A nanobody against bacterial GrpE: design review

A leucine on a loop of GrpE, the bacterial nucleotide exchange factor for DnaK, offers a hydrophobic foothold in a site otherwise rich in acidic side chains. All structures and binding changes described here come from computation, and none has been measured.

Target sequence: MTKKQSNNFEKDSVKAAGKKNPRGMADGQPSDQATSEDDVTREIESAEHEAQLHHDKLLRVMAEFENFKKRMQREKEGIVKYGNEKLLESLLPSLDDLDRVLDHVSPDASEEAKNIADGVELVRKSLLTALEKHELKEIPALGEKFDPTVHEAISVVDDDDLEPGTIVSVHRKGYWLADRLLRPVMVSVVKGE

Starting nanobody: QVQLQESGGGLVQAGGSLRVSCAASGRTSSIKVYAWFRQAPGKEREFLAAMDRIGSTGYGDSVRGRFTISRDYAKNSVDLQLDGLRPEDTAVYYCAARDEPGRVRRVDYQDYWGQGTQVTVSS

A model of the two together, with the target as the first chain:
């Protein structure tokens, strides 16, 4: 307790004589043998003031610590949700290539080619299952109504029997990363009148 | 020209699972989209799921999260995995296909139909 109370506040009370002292001032009774009640009261009030200052500072530090904890928790959650974004974006062309391979398997292909295609499909499903554990989700589109927040129309087609804005084909799959759009679905839609 | 044959239907307890398959034969290279529908007694055919050639999928609202469409290349089939079955899922399940993209949800625009397979879910 002896140590530095920050700076020299008690010492700034420099005063003399003869009257009821203001708090923090006052000193000045030359009589050595008479310790005045004013001197004792002043010491008590100064100690109470310092205690209040430390209490207030403690409350502010506690509030700052709680705010820091909340901020760090939010940052950790963000890193868990989105920390893989660039990696996932770099994998999307490979997923597209797997889709393209499977799209080109002819119904007339040999049994060996079809067995290989089934193997590639198993690899694709396993990869997507693993990526879903990291919050990657495929955006549904086939036969859905066009939604410009998640779909990108790259062509329009005329069709008198379908409602305008119906998605008729998918050219490239789109994905969410958790609640963030990673890539929109590229689609063809029915033209409006 | 294109023939679709469903299989895998049957009787299952509520909460159970079943896999129905649609084998395609004939001139199947023209097919752009496969779809599954069902028809419960006294009701209209209902869209369940569709899949195109690049594996894009779409699902009906009543089955999203419970049913999964997939393809088996060796068997040249499009399968529907039925999970979490309920008595109201009792129906004849139909495979359908189109030579053109789109209209996957429209019963009246399918180019080919199978004969259906019965799925019965006991309470």
């Amino acid at each position: 307790m002896t140590k530095k109370q920050s700076n020299n506040f008690e010492k700034d009370s420099v005063k003399a004589a003869g009257k009821k002292n203001p708090r923090g001032m006052a000193d000045g009774q030359p009589s050595d043998q008479a310790t005045s009640e004013d001197d004792v009261t002043r010491e008590i009030e100064s100690a109470e003031h310092e205690a209040q200052l430390h209490h207030d500072k403690l409350l502010r530090v506690m509030a700052e610590f709680e705010n820091f904890k909340k901020r760090m928790q939010r940052e950790k959650e963000g890193i868990v949700k989105y920390g893989n974004e660039k990696l996932l974006e770099s994998l999307l062309p490979s997923l597209d290539d797997l889709d393209r391979v499977l799209d080109h398997v002819s119904p007339d292909a040999s049994e060996e080619a079809k067995n290989i295609a089934d193997g590639v499909e198993l690899v694709r499903k396993s990869l997507l299952t693993a990526l879903e554990k990291h919050e990657l989700k495929e955006i549904p589109a086939l036969g859905e109504k066009f939604d410009p927040t998640v779909h990108e129309a790259i062509s329009v087609v005329d069709d008198d029997d379908l409602e305008p804005g119906t998605i008729v084909s998918v050219h490239r799959k789109g994905y969410w990363l958790a609640d963030r759009l990673l890539r929109p679905v590229m689609v063809s839609v029915v033209k409006g009148e | 020209q294109v023939q679709l044959q469903e299989s895998g239907g049957g009787l299952v307890q509520a909460g159970g699972s079943l896999r129905v398959s649609c084998a395609a034969s004939g001139r199947t290279s023209s097919i752009k989209v496969y779809a599954w529908f069902r028809q419960a007694p006294g009701k209209e055919r209902e869209f369940l799921a569709a899949m195109d050639r690049i594996g894009s999928t779409g699902y009906g609202d009543s089955v999203r999260g419970r049913f999964t469409i997939s393809r088996d290349y060796a068997k040249n089939s499009v399968d529907l995995q039925l999970d979490g079955l309920r008595p109201e899922d009792t129906a004849v399940y139909y495979c359908a296909a189109r030579d053109e993209p789109g209209r996957v949800r429209r019963v009246d625009y399918q180019d080919y139909w199978g004969q259906g397979t019965q799925v019965t879910v006991s309470s």

Numbering runs sequentially along each chain and follows no antibody scheme. That leucine, target Leu142, initially meets binder Asp52 and Val104. Binder Arg53 forms a salt bridge with target Asp103, framework Tyr73 lies against the target's helices, and CDR3 reaches the stretch from target Asp159 to Leu162. Each round mutates the incumbent, the best design so far.

1. Ile54Leu alters a CDR2 residue that rests on target Asp103 and Val170, its backbone hydrogen-bonding to Arg124 and Lys173. If this mutation is applied, predicted binding stays flat, so Ile54 remains. Leucine meets target Asp103 and His171 without those backbone bonds, perhaps an even trade.

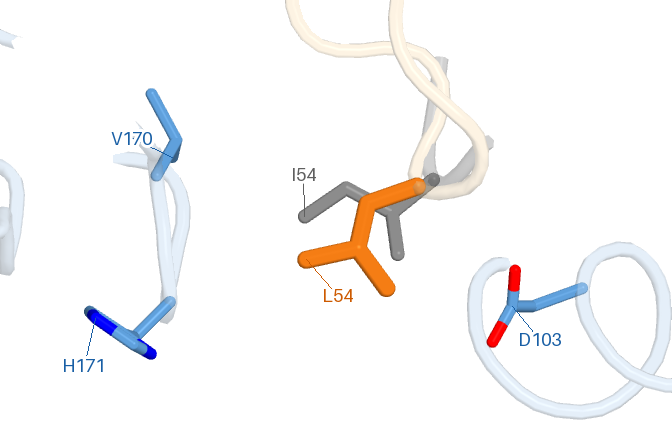
Ile54Leu is shown with the old side chain gray, the new one orange, and target Asp103, Val170 and His171 blue. Throughout, dashed lines are the polar contacts of just the one model drawn; only those that persist from model to model count as bonds in the text.

2. Val33Thr changes a CDR1 residue that grazes target Leu142. The variant is predicted to engage GrpE about as strongly as the incumbent and is not kept. Threonine makes no lasting contact, suggesting a peripheral position. Elsewhere, binder Arg106 gains target Leu162, while binder Arg103 loses its salt bridge to Asp161.

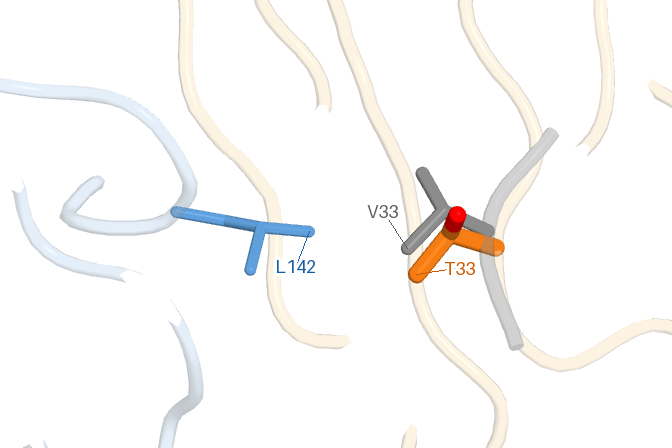
Val33Thr is shown beside target Leu142.

3. Tyr109Phe removes the hydroxyl from a CDR3 ring lying against target Asp161. In the model, this form performs on a par with the incumbent, which stays. Phenylalanine has no stable partner, but binder Arg106 picks up target Leu162, possibly compensating.

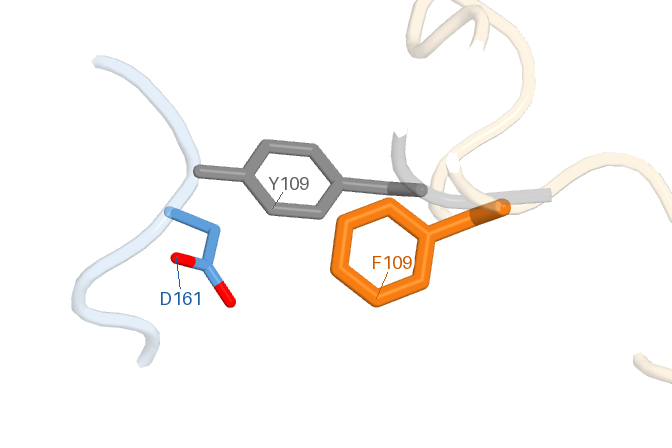
Tyr109Phe is shown with target Asp161.

4. Gly58Ala adds a methyl group where CDR2 only brushes target Leu142. The expectation is that it strengthens binding, and it enters the incumbent. Alanine now sits against Leu142, probably burying more of that nonpolar side chain.

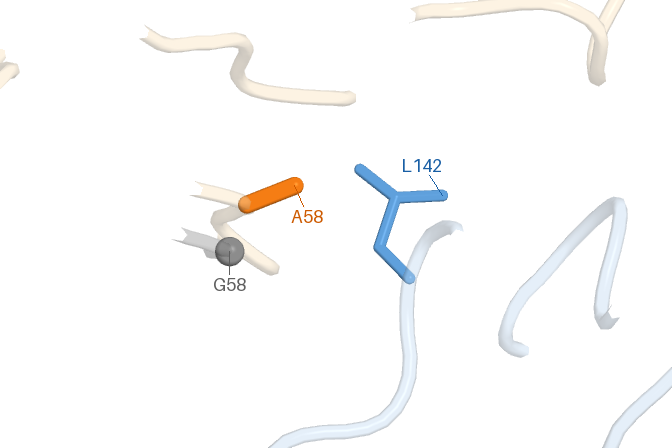
Gly58Ala is shown with target Leu142.

5. Gly55Leu enlarges a CDR2 residue in faint contact with target Lys173. With this mutation, computed binding stays level, and glycine remains. Leucine reaches target Glu121 and Arg124, and binder Ile54 gains target Asp99, but the added contacts bring no evident benefit.

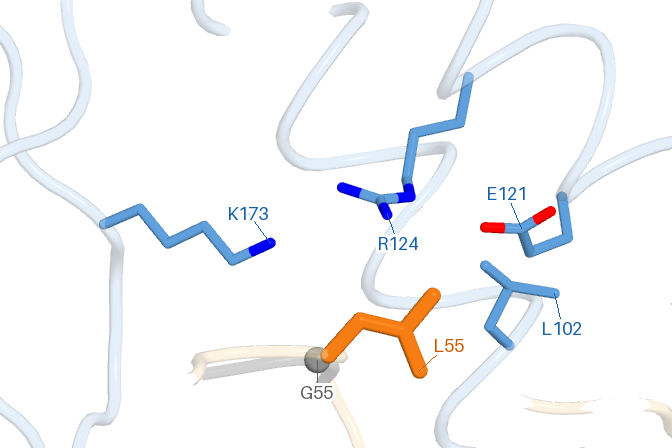
Gly55Leu is shown among target Leu102, Glu121, Arg124 and Lys173.

6. Asp52Trp and Arg103Ser come together. In CDR2, Asp52 skims target Leu142 and Val170; in CDR3, Arg103 forms a salt bridge with target Asp159 and leans on Asp161 and Leu162. The variant is predicted to engage far less strongly than the incumbent and is dropped. It cannot be placed reliably on GrpE. Crowding by tryptophan or loss of the arginine's contacts could be responsible, but neither is isolated.

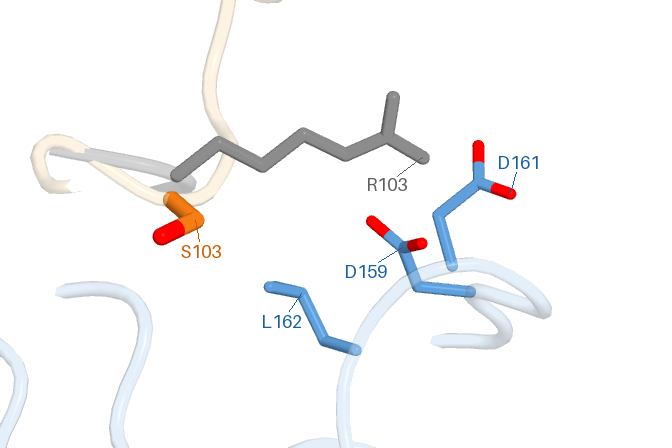
Arg103Ser is shown with target Asp159, Asp161 and Leu162, the variant overlaid on the earlier design's pose.

7. Ser29Thr, Arg53Gly and Ser56Tyr span CDR1 and CDR2. Ser29 touches target Pro107, Arg53 holds target Asp103 by both side chain and backbone, and Ser56 lies against target Leu142 and Val170. Against GrpE, this form is modelled as far worse than the incumbent and is discarded. No dependable binding arrangement emerges. The lost salt bridge and the bulky tyrosine are both plausible causes.

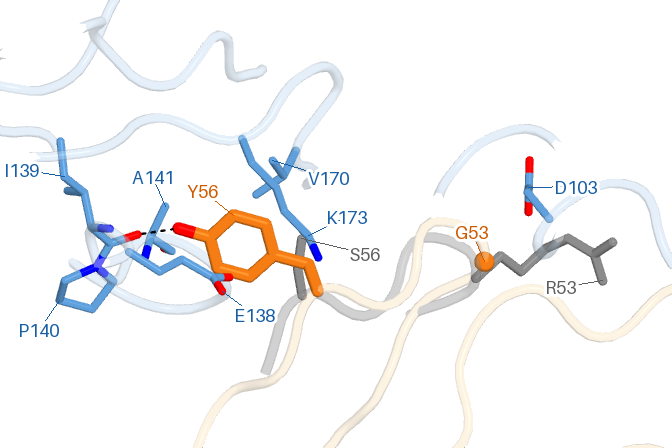
Ser56Tyr and Arg53Gly are shown with target residues including Asp103, Glu138, Val170 and Lys173.

8. Ser56Gly alone removes the small side chain lying against target Leu142 and Val170. The prediction is that it weakens binding greatly, so serine stays. The binder's placement again becomes uncertain. Serine may fill a tight space or steady a CDR2 turn that glycine leaves too flexible.

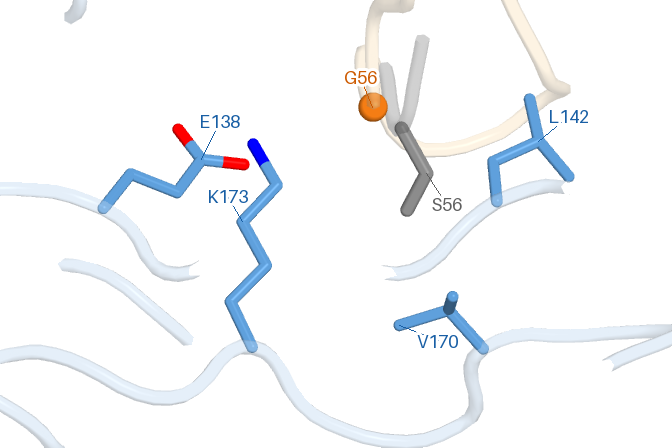
Ser56Gly is shown with target Glu138, Leu142, Val170 and Lys173.

9. Tyr109Asp replaces the CDR3 ring, which in the incumbent both touches and hydrogen-bonds to target Asp161. When it is applied, predicted binding goes up, and the mutation is carried forward. Aspartate merely grazes target Leu162, so direct contacts do not explain the gain. Since phenylalanine changed little, shedding the ring may help the loop settle.

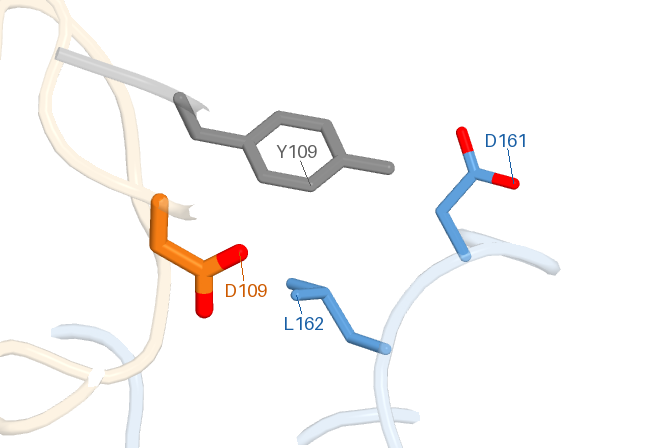
Tyr109Asp is shown with target Asp161 and Leu162.

10. Gly55Leu returns with Asp109 in place, where the glycine lightly touches target Arg124 and Lys173. The variant is computed to engage about as strongly as the incumbent and is not adopted. Leucine covers target Leu102, Glu121 and Arg124, and binder Tyr73 gains Glu121. Binder Ile54 loses its backbone bond to Arg124, which may offset the packing.

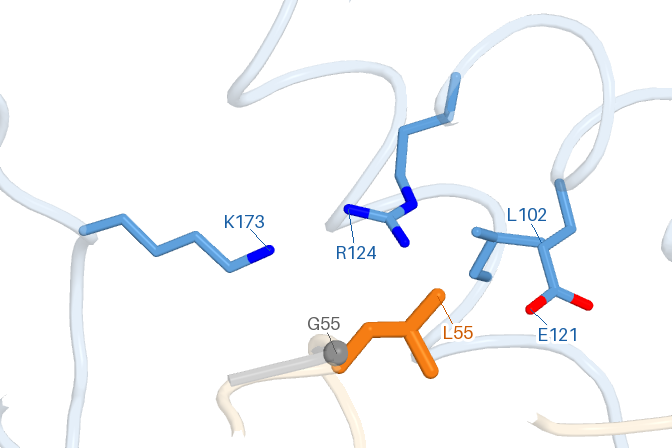
Gly55Leu is shown with target Leu102, Glu121, Arg124 and Lys173.

11. Val33Ile lengthens a CDR1 residue that now has no persistent target contact. This form is predicted to perform on a par with the incumbent, so valine remains. Isoleucine only just reaches target Leu142, apparently too lightly to matter.

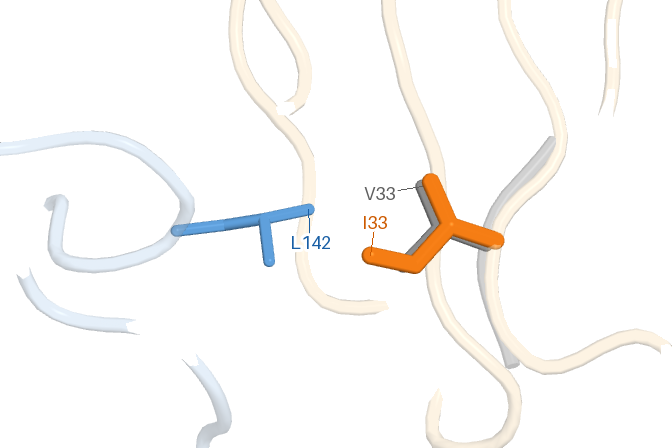
Val33Ile is shown beside target Leu142.

12. Gly55Leu is combined with Arg98Met and Gln110Tyr. The glycine brushes target Arg124 and Lys173, while neither CDR3 residue has a steady partner on GrpE. The set is expected to strengthen binding, and all three enter the incumbent. Leu55 again covers target Leu102, Glu121 and Arg124 at the cost of binder Ile54's bond to Arg124. Binder Ser56 and Tyr73 gain target Leu142 and Glu121, respectively. Met98 and Tyr110 make no lasting contact and might shape CDR3, but this round cannot assign credit.

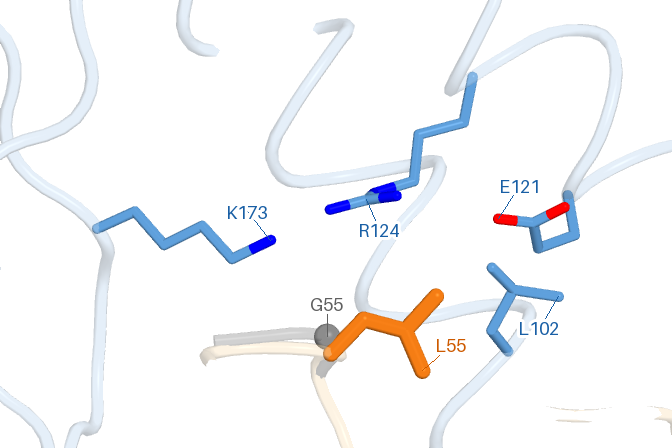
Gly55Leu is shown against target Leu102, Glu121, Arg124 and Lys173.

13. Arg103Glu and Asp109Gly both alter CDR3, where Arg103 now rests on target Leu162 and Thr166 and Asp109 skims Leu162. If both are applied, modelled binding rises, and both are kept. Glu103 lies against target Leu162 and Glu163 and hydrogen-bonds to the Glu163 backbone, while Gly109 has no stable contact. The new bond may outweigh repulsion between the two glutamates, although the mutations are not separated here.

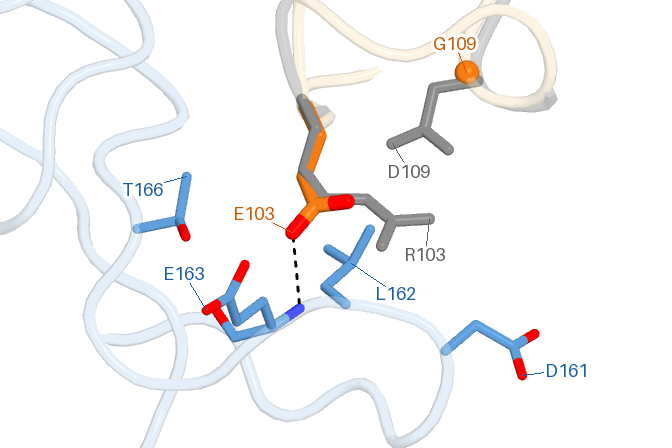
Arg103Glu and Asp109Gly are shown with target Asp161, Leu162, Glu163 and Thr166.

14. Leu55Gly takes away the side chain covering target Leu102, Glu121 and Arg124. The variant is predicted to engage about as strongly as the incumbent, which retains leucine. Glycine grazes target Arg124 and Lys173, and binder Ile54 recovers its bond to Arg124. This apparently even exchange suggests that the gain in round 12 involves Met98, Tyr110 or both.

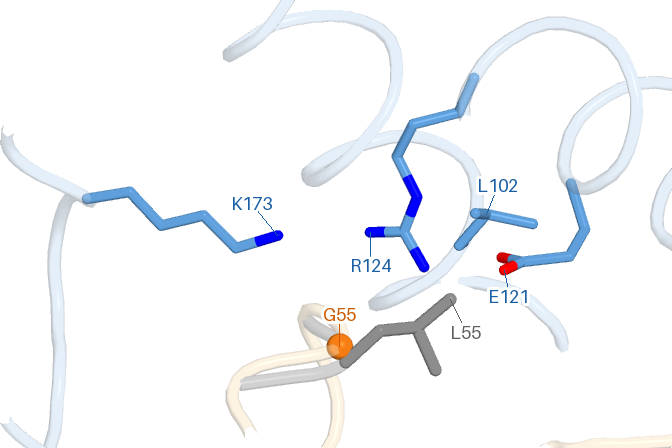
Leu55Gly is shown with target Leu102, Glu121, Arg124 and Lys173.

15. Glu103Arg reverses the charge of the CDR3 residue that touches target Leu162 and Glu163 and bonds to the latter's backbone. Against GrpE, this form is computed to perform worse than the incumbent, so glutamate stays. Arginine keeps Leu162 but loses Glu163, while binder Val104 gains target Gly143. This supports a contribution from Glu103 itself, plausibly through its hydrogen bond.

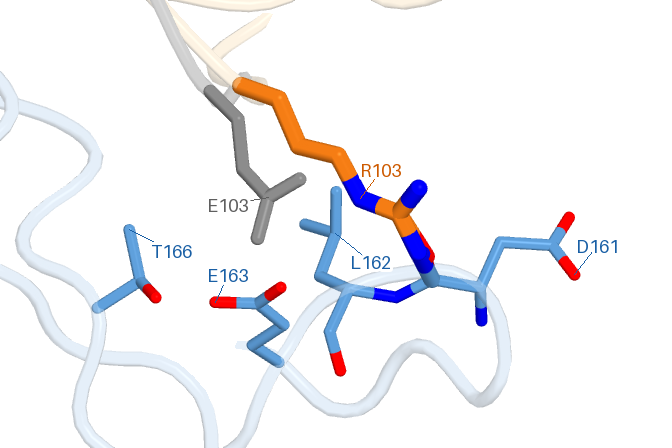
Glu103Arg is shown with target Asp161, Leu162, Glu163 and Thr166.

16. Arg53Tyr replaces the CDR2 residue that grips target Asp103 through packing, a salt bridge and a bond to its backbone. The prediction is that it weakens binding, and arginine is retained. Tyrosine bonds instead to the backbone of target Val170. CDR3 gains contacts with target Asp161, Thr166 and Val168, but binder Ser29, Ile54 and Leu55 lose target Pro107, Asp99 and Glu121, respectively. The charge pair probably anchors this side of the interface.

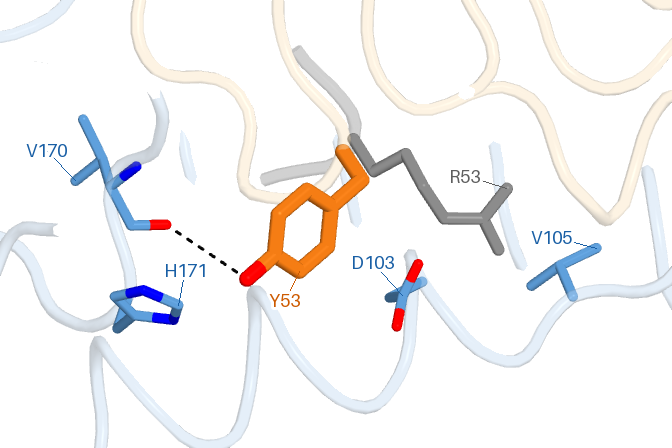
Arg53Tyr is shown with target Asp103, Val105, Val170 and His171.

The best design is the incumbent from round 13, carrying Gly55Leu, Gly58Ala, Arg98Met, Arg103Glu, Tyr109Gly and Gln110Tyr. Its interface is confidently modelled, and its predicted binding is far better than that of the start.

Final nanobody: QVQLQESGGGLVQAGGSLRVSCAASGRTSSIKVYAWFRQAPGKEREFLAAMDRILSTAYGDSVRGRFTISRDYAKNSVDLQLDGLRPEDTAVYYCAAMDEPGEVRRVDGYDYWGQGTQVTVSS

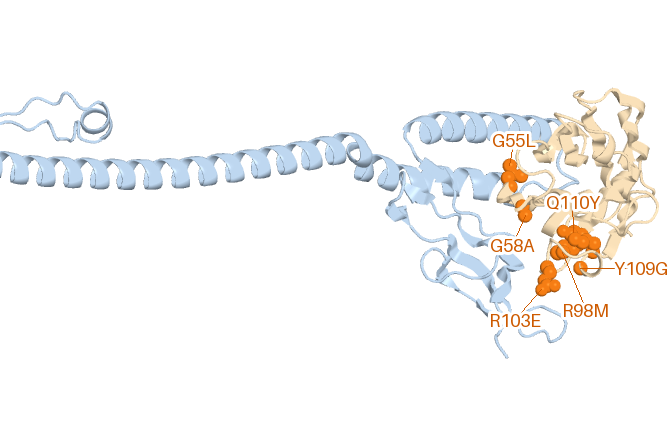
The final complex is shown with the target pale blue, the binder pale orange, and side chains that differ from the start as orange spheres.

Against this target, the predictions favor a binder with arginine at 53 to pair with target Asp103, and small side chains, serine at 56 and alanine at 58, against target Leu142. They prefer glutamate to arginine at binder position 103, where it reaches the backbone of target Glu163 despite the acidic surroundings, and a small, nonaromatic residue at 109. Binder Ile54 and Tyr73 supply broad packing in the model, although leucine serves about as well at 54 and Tyr73 is untested. Met98 and Tyr110 are worth keeping together, while the substitutions tried at 33 and 55 make little difference alone. The predictions argue against tyrosine at 53, glycine at 56, and the combinations that put a large aromatic at 52 or 56 while removing an interface arginine.